Scientist: The site on CsuC, a bacterial chaperone of the pilus usher pathway, mixes exposed hydrophobic side chains with polar and charged ones. A binder has to cover the greasy parts without burying polar groups that lack a partner. Ours is a nanobody, numbered sequentially along its chain.

The target is: MKIFTKALFLSLFTLLPSAALCGQLTVSPLIMKMSPSQPNAAYKLKNGSSQDGFYQIQLFAWEQGDDGENRLLQQDDLIITPPVTLIPGNEEQLVRVIQKNPQPSDSEKSYRLVISEVPDTESDQGANLKVLLRMSLPLFVGTPEQNHTLSVSLQDGTLRIRNTGTAHARVSNAYWQAPNQDKKFAIQEGLVGYVLPGRELLLPIETVPAESTVASFSASINGTPFTLLVKDSPK

The starting nanobody is: EVQLVESGGGLVQPGRSLTLSCAASGFTVSDYLMGWYRQAPGKQRELVAAIQGGKTGYADSVKGRFTISRDNAKNSIYLQMNSLRPEDTALYYCAAFDTSPFPDYWGQGTQVTVSS

Colleague: All structures and outcomes here come from a structure prediction model, with no binding measured. At the start, binder Leu33, Ala50 and Lys55 gather around target Phe54, while CDR3, the third binding loop, lies against target Thr81, Pro83, Val84 and Arg96. Each mutant is compared with the parent sequence, the best design up to that point.

Scientist: Is the K55R/P101R/F102Y mutant predicted to bind more tightly or more loosely than the start?

Colleague: More tightly, so it becomes the parent sequence. Binder Arg55 keeps lysine's salt bridge to target Asp52, and its broad charged tip also reaches Asp120. Binder Tyr102 packs as phenylalanine did, while Arg101 largely loses proline's contact with target Arg96. The added charge pairing may help, but no change is isolated.

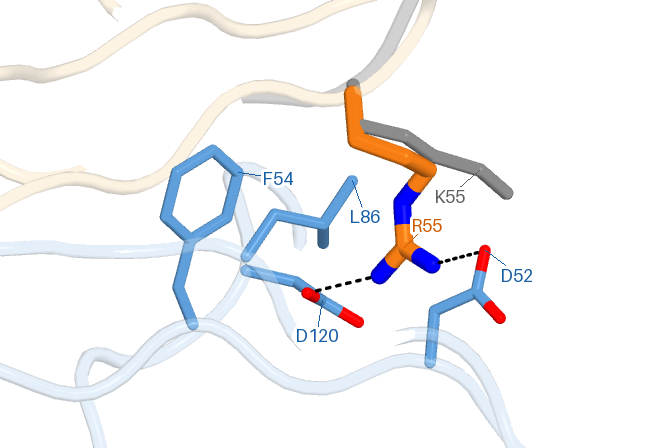
K55R beside target Asp52, Phe54, Leu86 and Asp120, with the old side chain gray, the new orange and the target blue. Throughout, dashed lines are the polar contacts of just the one model drawn; only those that persist from model to model count as bonds in the text.

Scientist: Is G57P/T99E a stronger binder in the model?

Colleague: No, far weaker, with no reliable placement, so the parent stays. Binder Gly57 grazes target Phe54, and Thr99 rests against target Pro82 and Gln93. Proline may distort the CDR2 backbone, or glutamate may bring an unpaired charge into the interface.

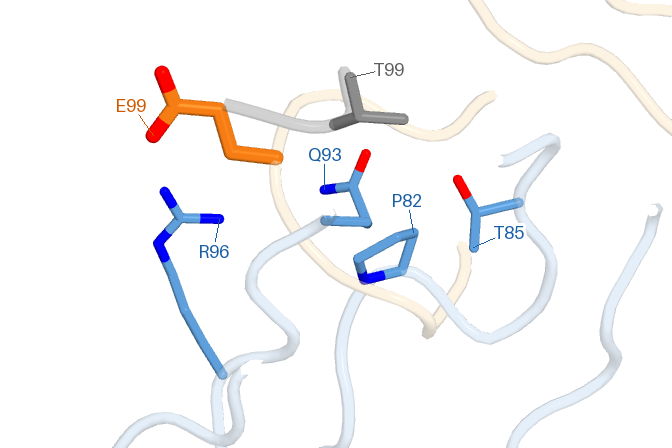
T99E laid onto the parent's pose, near target Pro82, Thr85, Gln93 and Arg96.

Scientist: Does R55K/T99Q strengthen predicted binding?

Colleague: Yes, and both changes carry forward. Binder Gln99, longer than threonine, adds hydrogen bonds to target Thr85 and the backbone of Leu86. Binder Lys55 keeps the packing but loses the salt bridges, so glutamine's new bonds plausibly outweigh that loss.

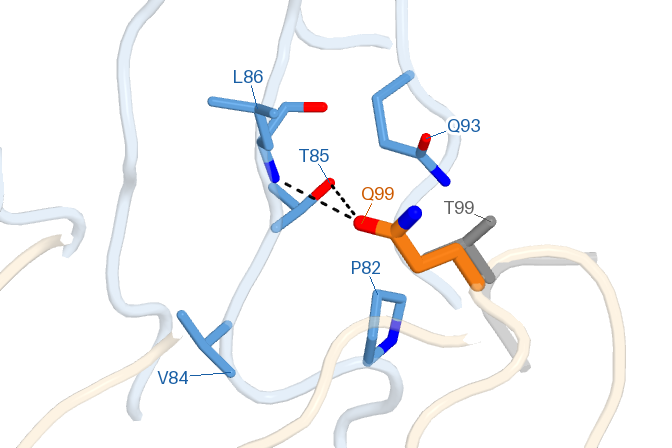
T99Q among target Pro82, Thr85, Leu86 and Gln93.

Scientist: Is computed binding diminished in A50D/S100T/Y102T?

Colleague: Yes, greatly, and no dependable complex emerges. In the parent, binder Ala50 sits against target Phe54, and Tyr102 covers target Ile79, Thr81 and Ile98. A carboxylate against an aromatic ring and a shrunken residue 102 could both be costly.

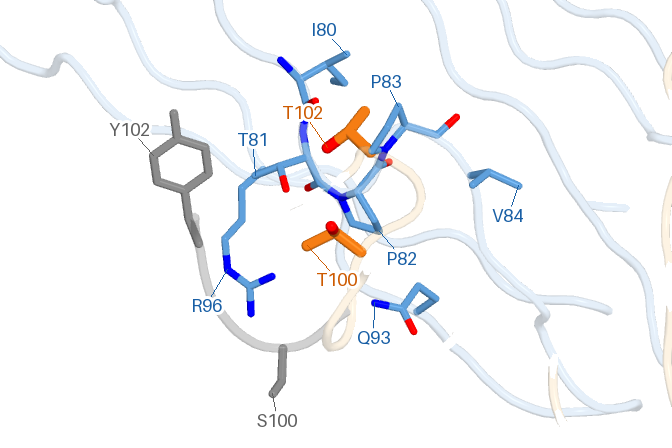
Y102T/S100T on the parent's pose, near target Thr81, Pro82, Gln93 and Arg96.

Scientist: Should we expect tighter or looser binding from A50G/D104N?

Colleague: Much looser, and the modelled pose shifts. Without alanine's methyl group, binder Gly50 only brushes target Phe54. Binder Asn104 loses the hydrogen bond that aspartate makes to target Thr81. Packing by binder Lys55 and Gln99 also suffers, and either change could be responsible.

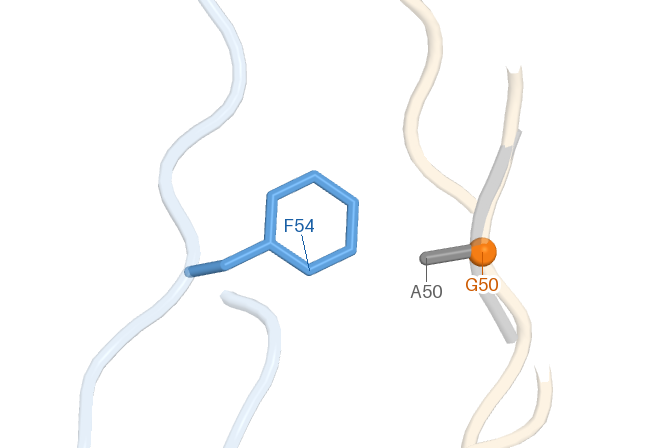
A50G beside target Phe54, with the parent laid onto the mutant's pose.

Scientist: Does A50W/F97A/Y102H come out as a stronger binder?

Colleague: No, it is predicted to be far weaker, with an uncertain position. Tryptophan probably crowds target Phe54 where alanine fits, and F97A removes the ring covering target Pro83 and Val84. Histidine's share cannot be separated from these.

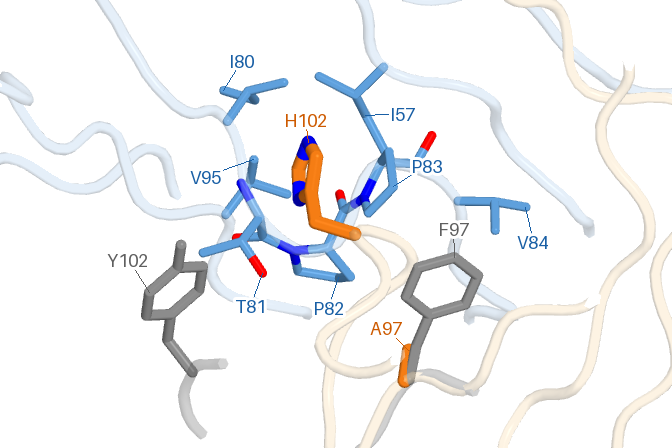
Y102H/F97A on the parent's pose, near target Thr81, Pro82, Pro83 and Val84.

Scientist: Does L33D/Y102H/D104N strengthen binding in the prediction?

Colleague: No, it weakens it sharply, leaving no trustworthy arrangement. Binder Leu33, in CDR1, lies on target Phe54, Val84 and Thr85, a largely nonpolar surface that would poorly repay aspartate for shedding water. The other changes alter residues that touch target Thr81 and may add to the cost.

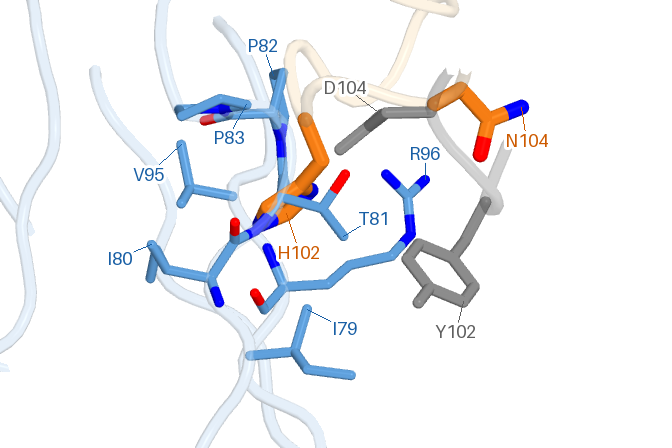
D104N/Y102H on the parent's pose, near target Ile79, Thr81 and Arg96.

Scientist: Is modelled binding diminished in T56Y/Q99H?

Colleague: Yes, severely. Binder His99 still touches target Thr85 but loses glutamine's hydrogen bonds to Thr85 and Leu86, and its backbone bond moves from target Gln93 to Arg96. Binder Tyr56 merely skims the surface, as threonine does, so its ring seems to offer little compensation.

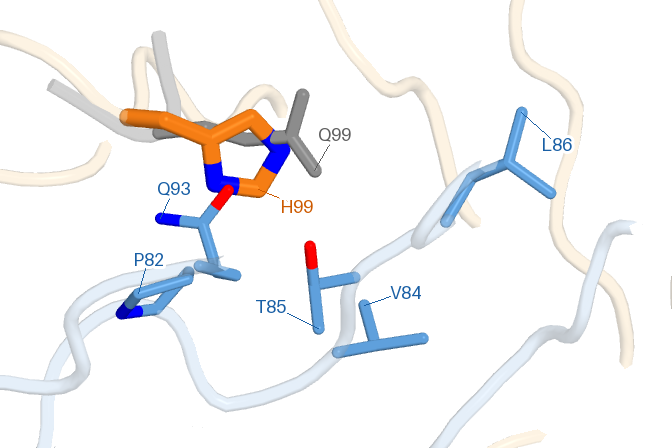
Q99H among target Pro82, Thr85, Leu86 and Gln93.

Scientist: Is Q99T/Y102E expected to hold more tightly or more loosely?

Colleague: More loosely, so the parent is kept. Binder Thr99 retains packing against target Pro82 and Thr85 without glutamine's hydrogen bonds. Binder Glu102 hardly reaches target Thr81 and leaves Ile79 and Ile98, suggesting that a flexible acid is a poor substitute for a ring here.

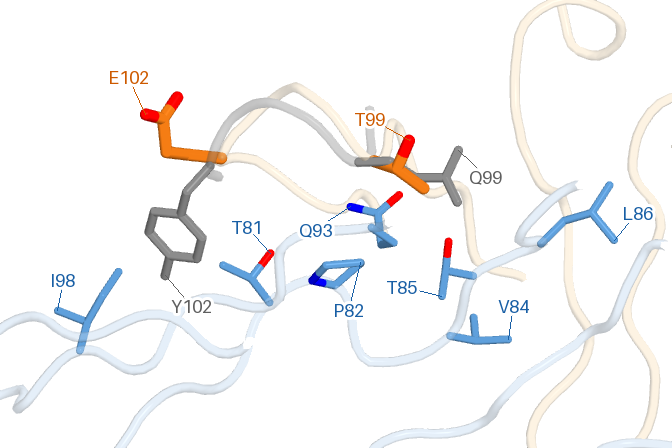
Q99T/Y102E with target Thr81, Pro82, Thr85 and Ile98.

Scientist: Is L33V/K55S a stronger predicted binder?

Colleague: No, much weaker, and the model cannot place it with confidence. Both changes shorten side chains that lean on target Phe54. Valine remains hydrophobic, but reach may matter too, and serine lacks the long hydrocarbon stem of lysine.

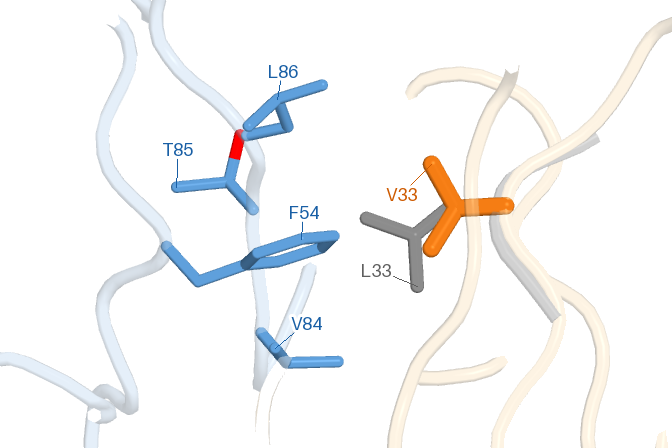
L33V on the parent's pose, facing target Phe54, Val84, Thr85 and Leu86.

Scientist: Does L33W/A50S/I51L strengthen computed binding?

Colleague: No, it becomes far weaker, without a convincing docked position. All three binder positions adjoin target Phe54, though Ile51 only just. Tryptophan may overfill the space, and serine puts a hydroxyl at a nonpolar contact.

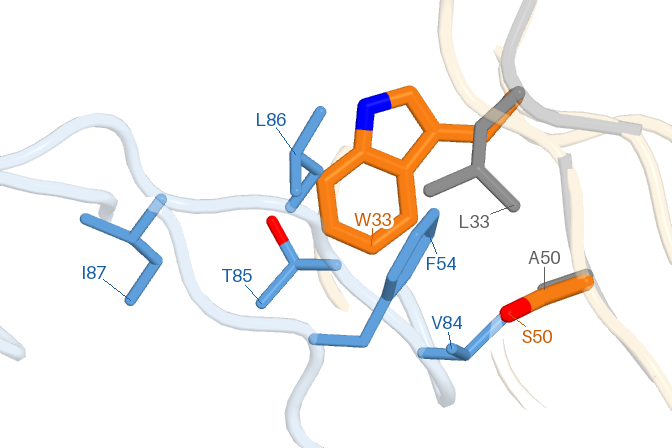
L33W/A50S on the parent's pose, facing target Phe54, Val84 and Leu86.

Scientist: Does the prediction show diminished binding for A50D/Y58L?

Colleague: Yes, a large drop, with no settled pose. Aspartate again confronts target Phe54. Binder Tyr58 rests on target Thr121 and makes a backbone hydrogen bond with Pro119. Leucine could in principle keep that bond but lacks the ring, so both changes are suspects.

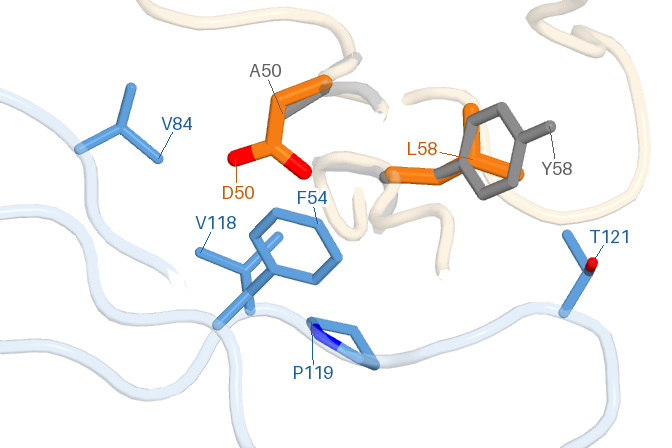
Y58L/A50D on the parent's pose, near target Phe54, Pro119 and Thr121.

Scientist: Does K55R/G57A bind more tightly or more loosely in the model?

Colleague: More tightly, and it becomes the parent sequence. Where glycine scarcely makes contact, binder Ala57 nestles against target Phe54 and Val118, apparently filling a small gap with its methyl group. Binder Arg55 restores the salt bridge to target Asp52. Either or both may account for the gain.

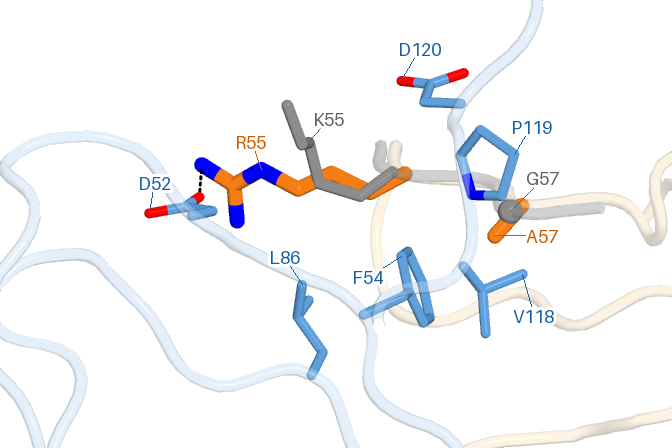
K55R/G57A with target Asp52, Phe54, Val118 and Asp120.

Scientist: Is Q99T/S100R/P103L predicted to be a stronger binder than that parent?

Colleague: Yes, stronger, and all three changes are kept. Binder Thr99 trades glutamine's side-chain hydrogen bonds for bonding to target Gln93. Neither Arg100 nor Leu103 touches the target steadily, yet binder Tyr102 leaves target Ile79 and Ile98 for Pro82 and Leu94, hydrogen bonding to the Leu94 backbone. The benefit may therefore come from a reseated loop.

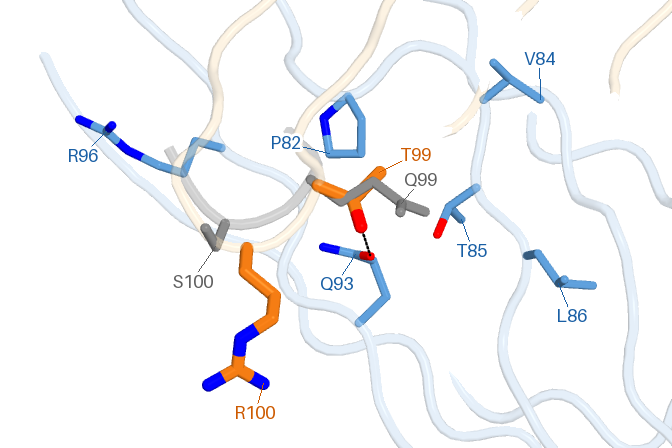
Q99T/S100R near target Pro82, Thr85, Gln93 and Arg96.

Scientist: Does R55Y/T56S/D104G strengthen modelled binding?

Colleague: No, it weakens it greatly, and the placement becomes unreliable. Tyrosine cannot replace the salt bridges that binder Arg55 now makes to target Asp52 and Asp120, and glycine removes the side chain bonded to target Thr81. Binder Thr56 pairs with target Thr121 through its backbone, which serine might preserve.

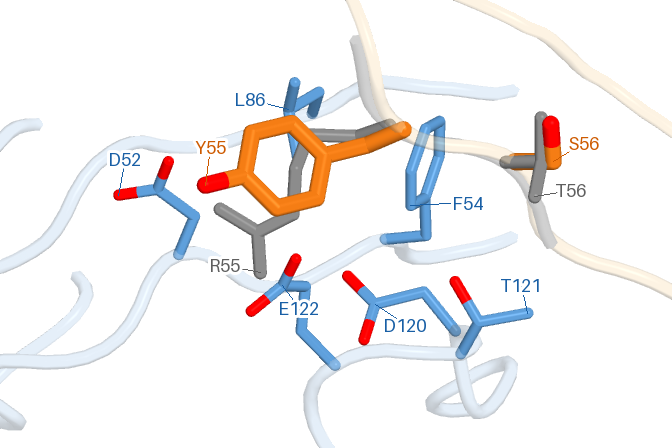
R55Y/T56S on the parent's pose, near target Asp52, Phe54, Asp120 and Thr121.

Scientist: Is expected binding diminished in A59W/Y102H/D104M?

Colleague: Yes, heavily, with no credible complex, so the parent stands. Histidine may not reach the target Leu94 backbone as tyrosine does, and methionine cannot reproduce aspartate's bond to target Thr81. Tryptophan also adds bulk where binder Ala59 lightly meets target Val118.

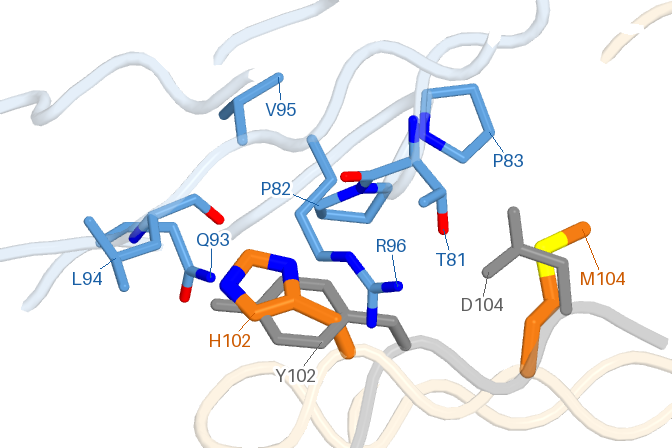
Y102H/D104M near target Thr81, Pro82, Leu94 and Arg96.

Scientist: Which design is best overall?

Colleague: The parent sequence produced by Q99T/S100R/P103L, which is predicted to bind far better than the start, with a confidently modelled interface. Its net changes are K55R/G57A/S100R/P101R/F102Y/P103L.

Its sequence is: EVQLVESGGGLVQPGRSLTLSCAASGFTVSDYLMGWYRQAPGKQRELVAAIQGGRTAYADSVKGRFTISRDNAKNSIYLQMNSLRPEDTALYYCAAFDTRRYLDYWGQGTQVTVSS

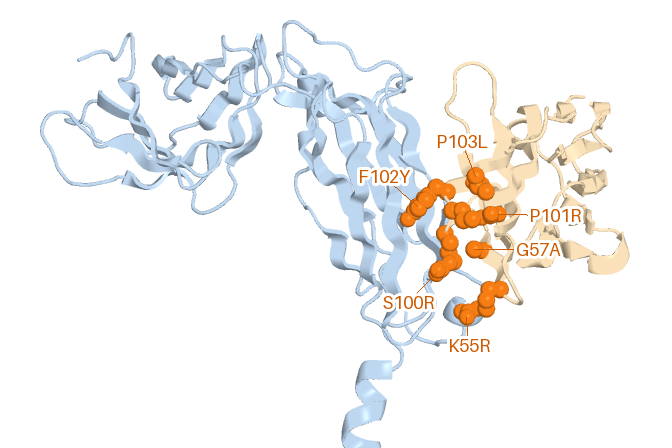
The final complex, with the target pale blue, the binder pale orange and side chains that differ from the start as orange spheres.

Scientist: What does this target want from a binder?

Colleague: Every mutant combines changes, so preferences at single positions are inferences. The predictions favor a closely fitted hydrophobic rim around target Phe54, made of binder Leu33 and small alanines at 50 and 57, with Phe97 covering target Pro83 and Val84. At binder position 55 they favor a long, positive side chain. Lysine serves, and arginine can bridge target Asp52 and Asp120.

In the binder's CDR3, they favor a neutral hydrogen-bonding residue at 99, glutamine or threonine depending on its neighbors, along with tyrosine at 102 and aspartate at 104 facing target Thr81. Binder positions 100 and 103 accept change and may act through loop shape.

They disfavor mutants that charge, enlarge or trim binder Leu33 or Ala50, remove the positive charge at 55, replace Asp104, or exchange Tyr102 for histidine, threonine or glutamate.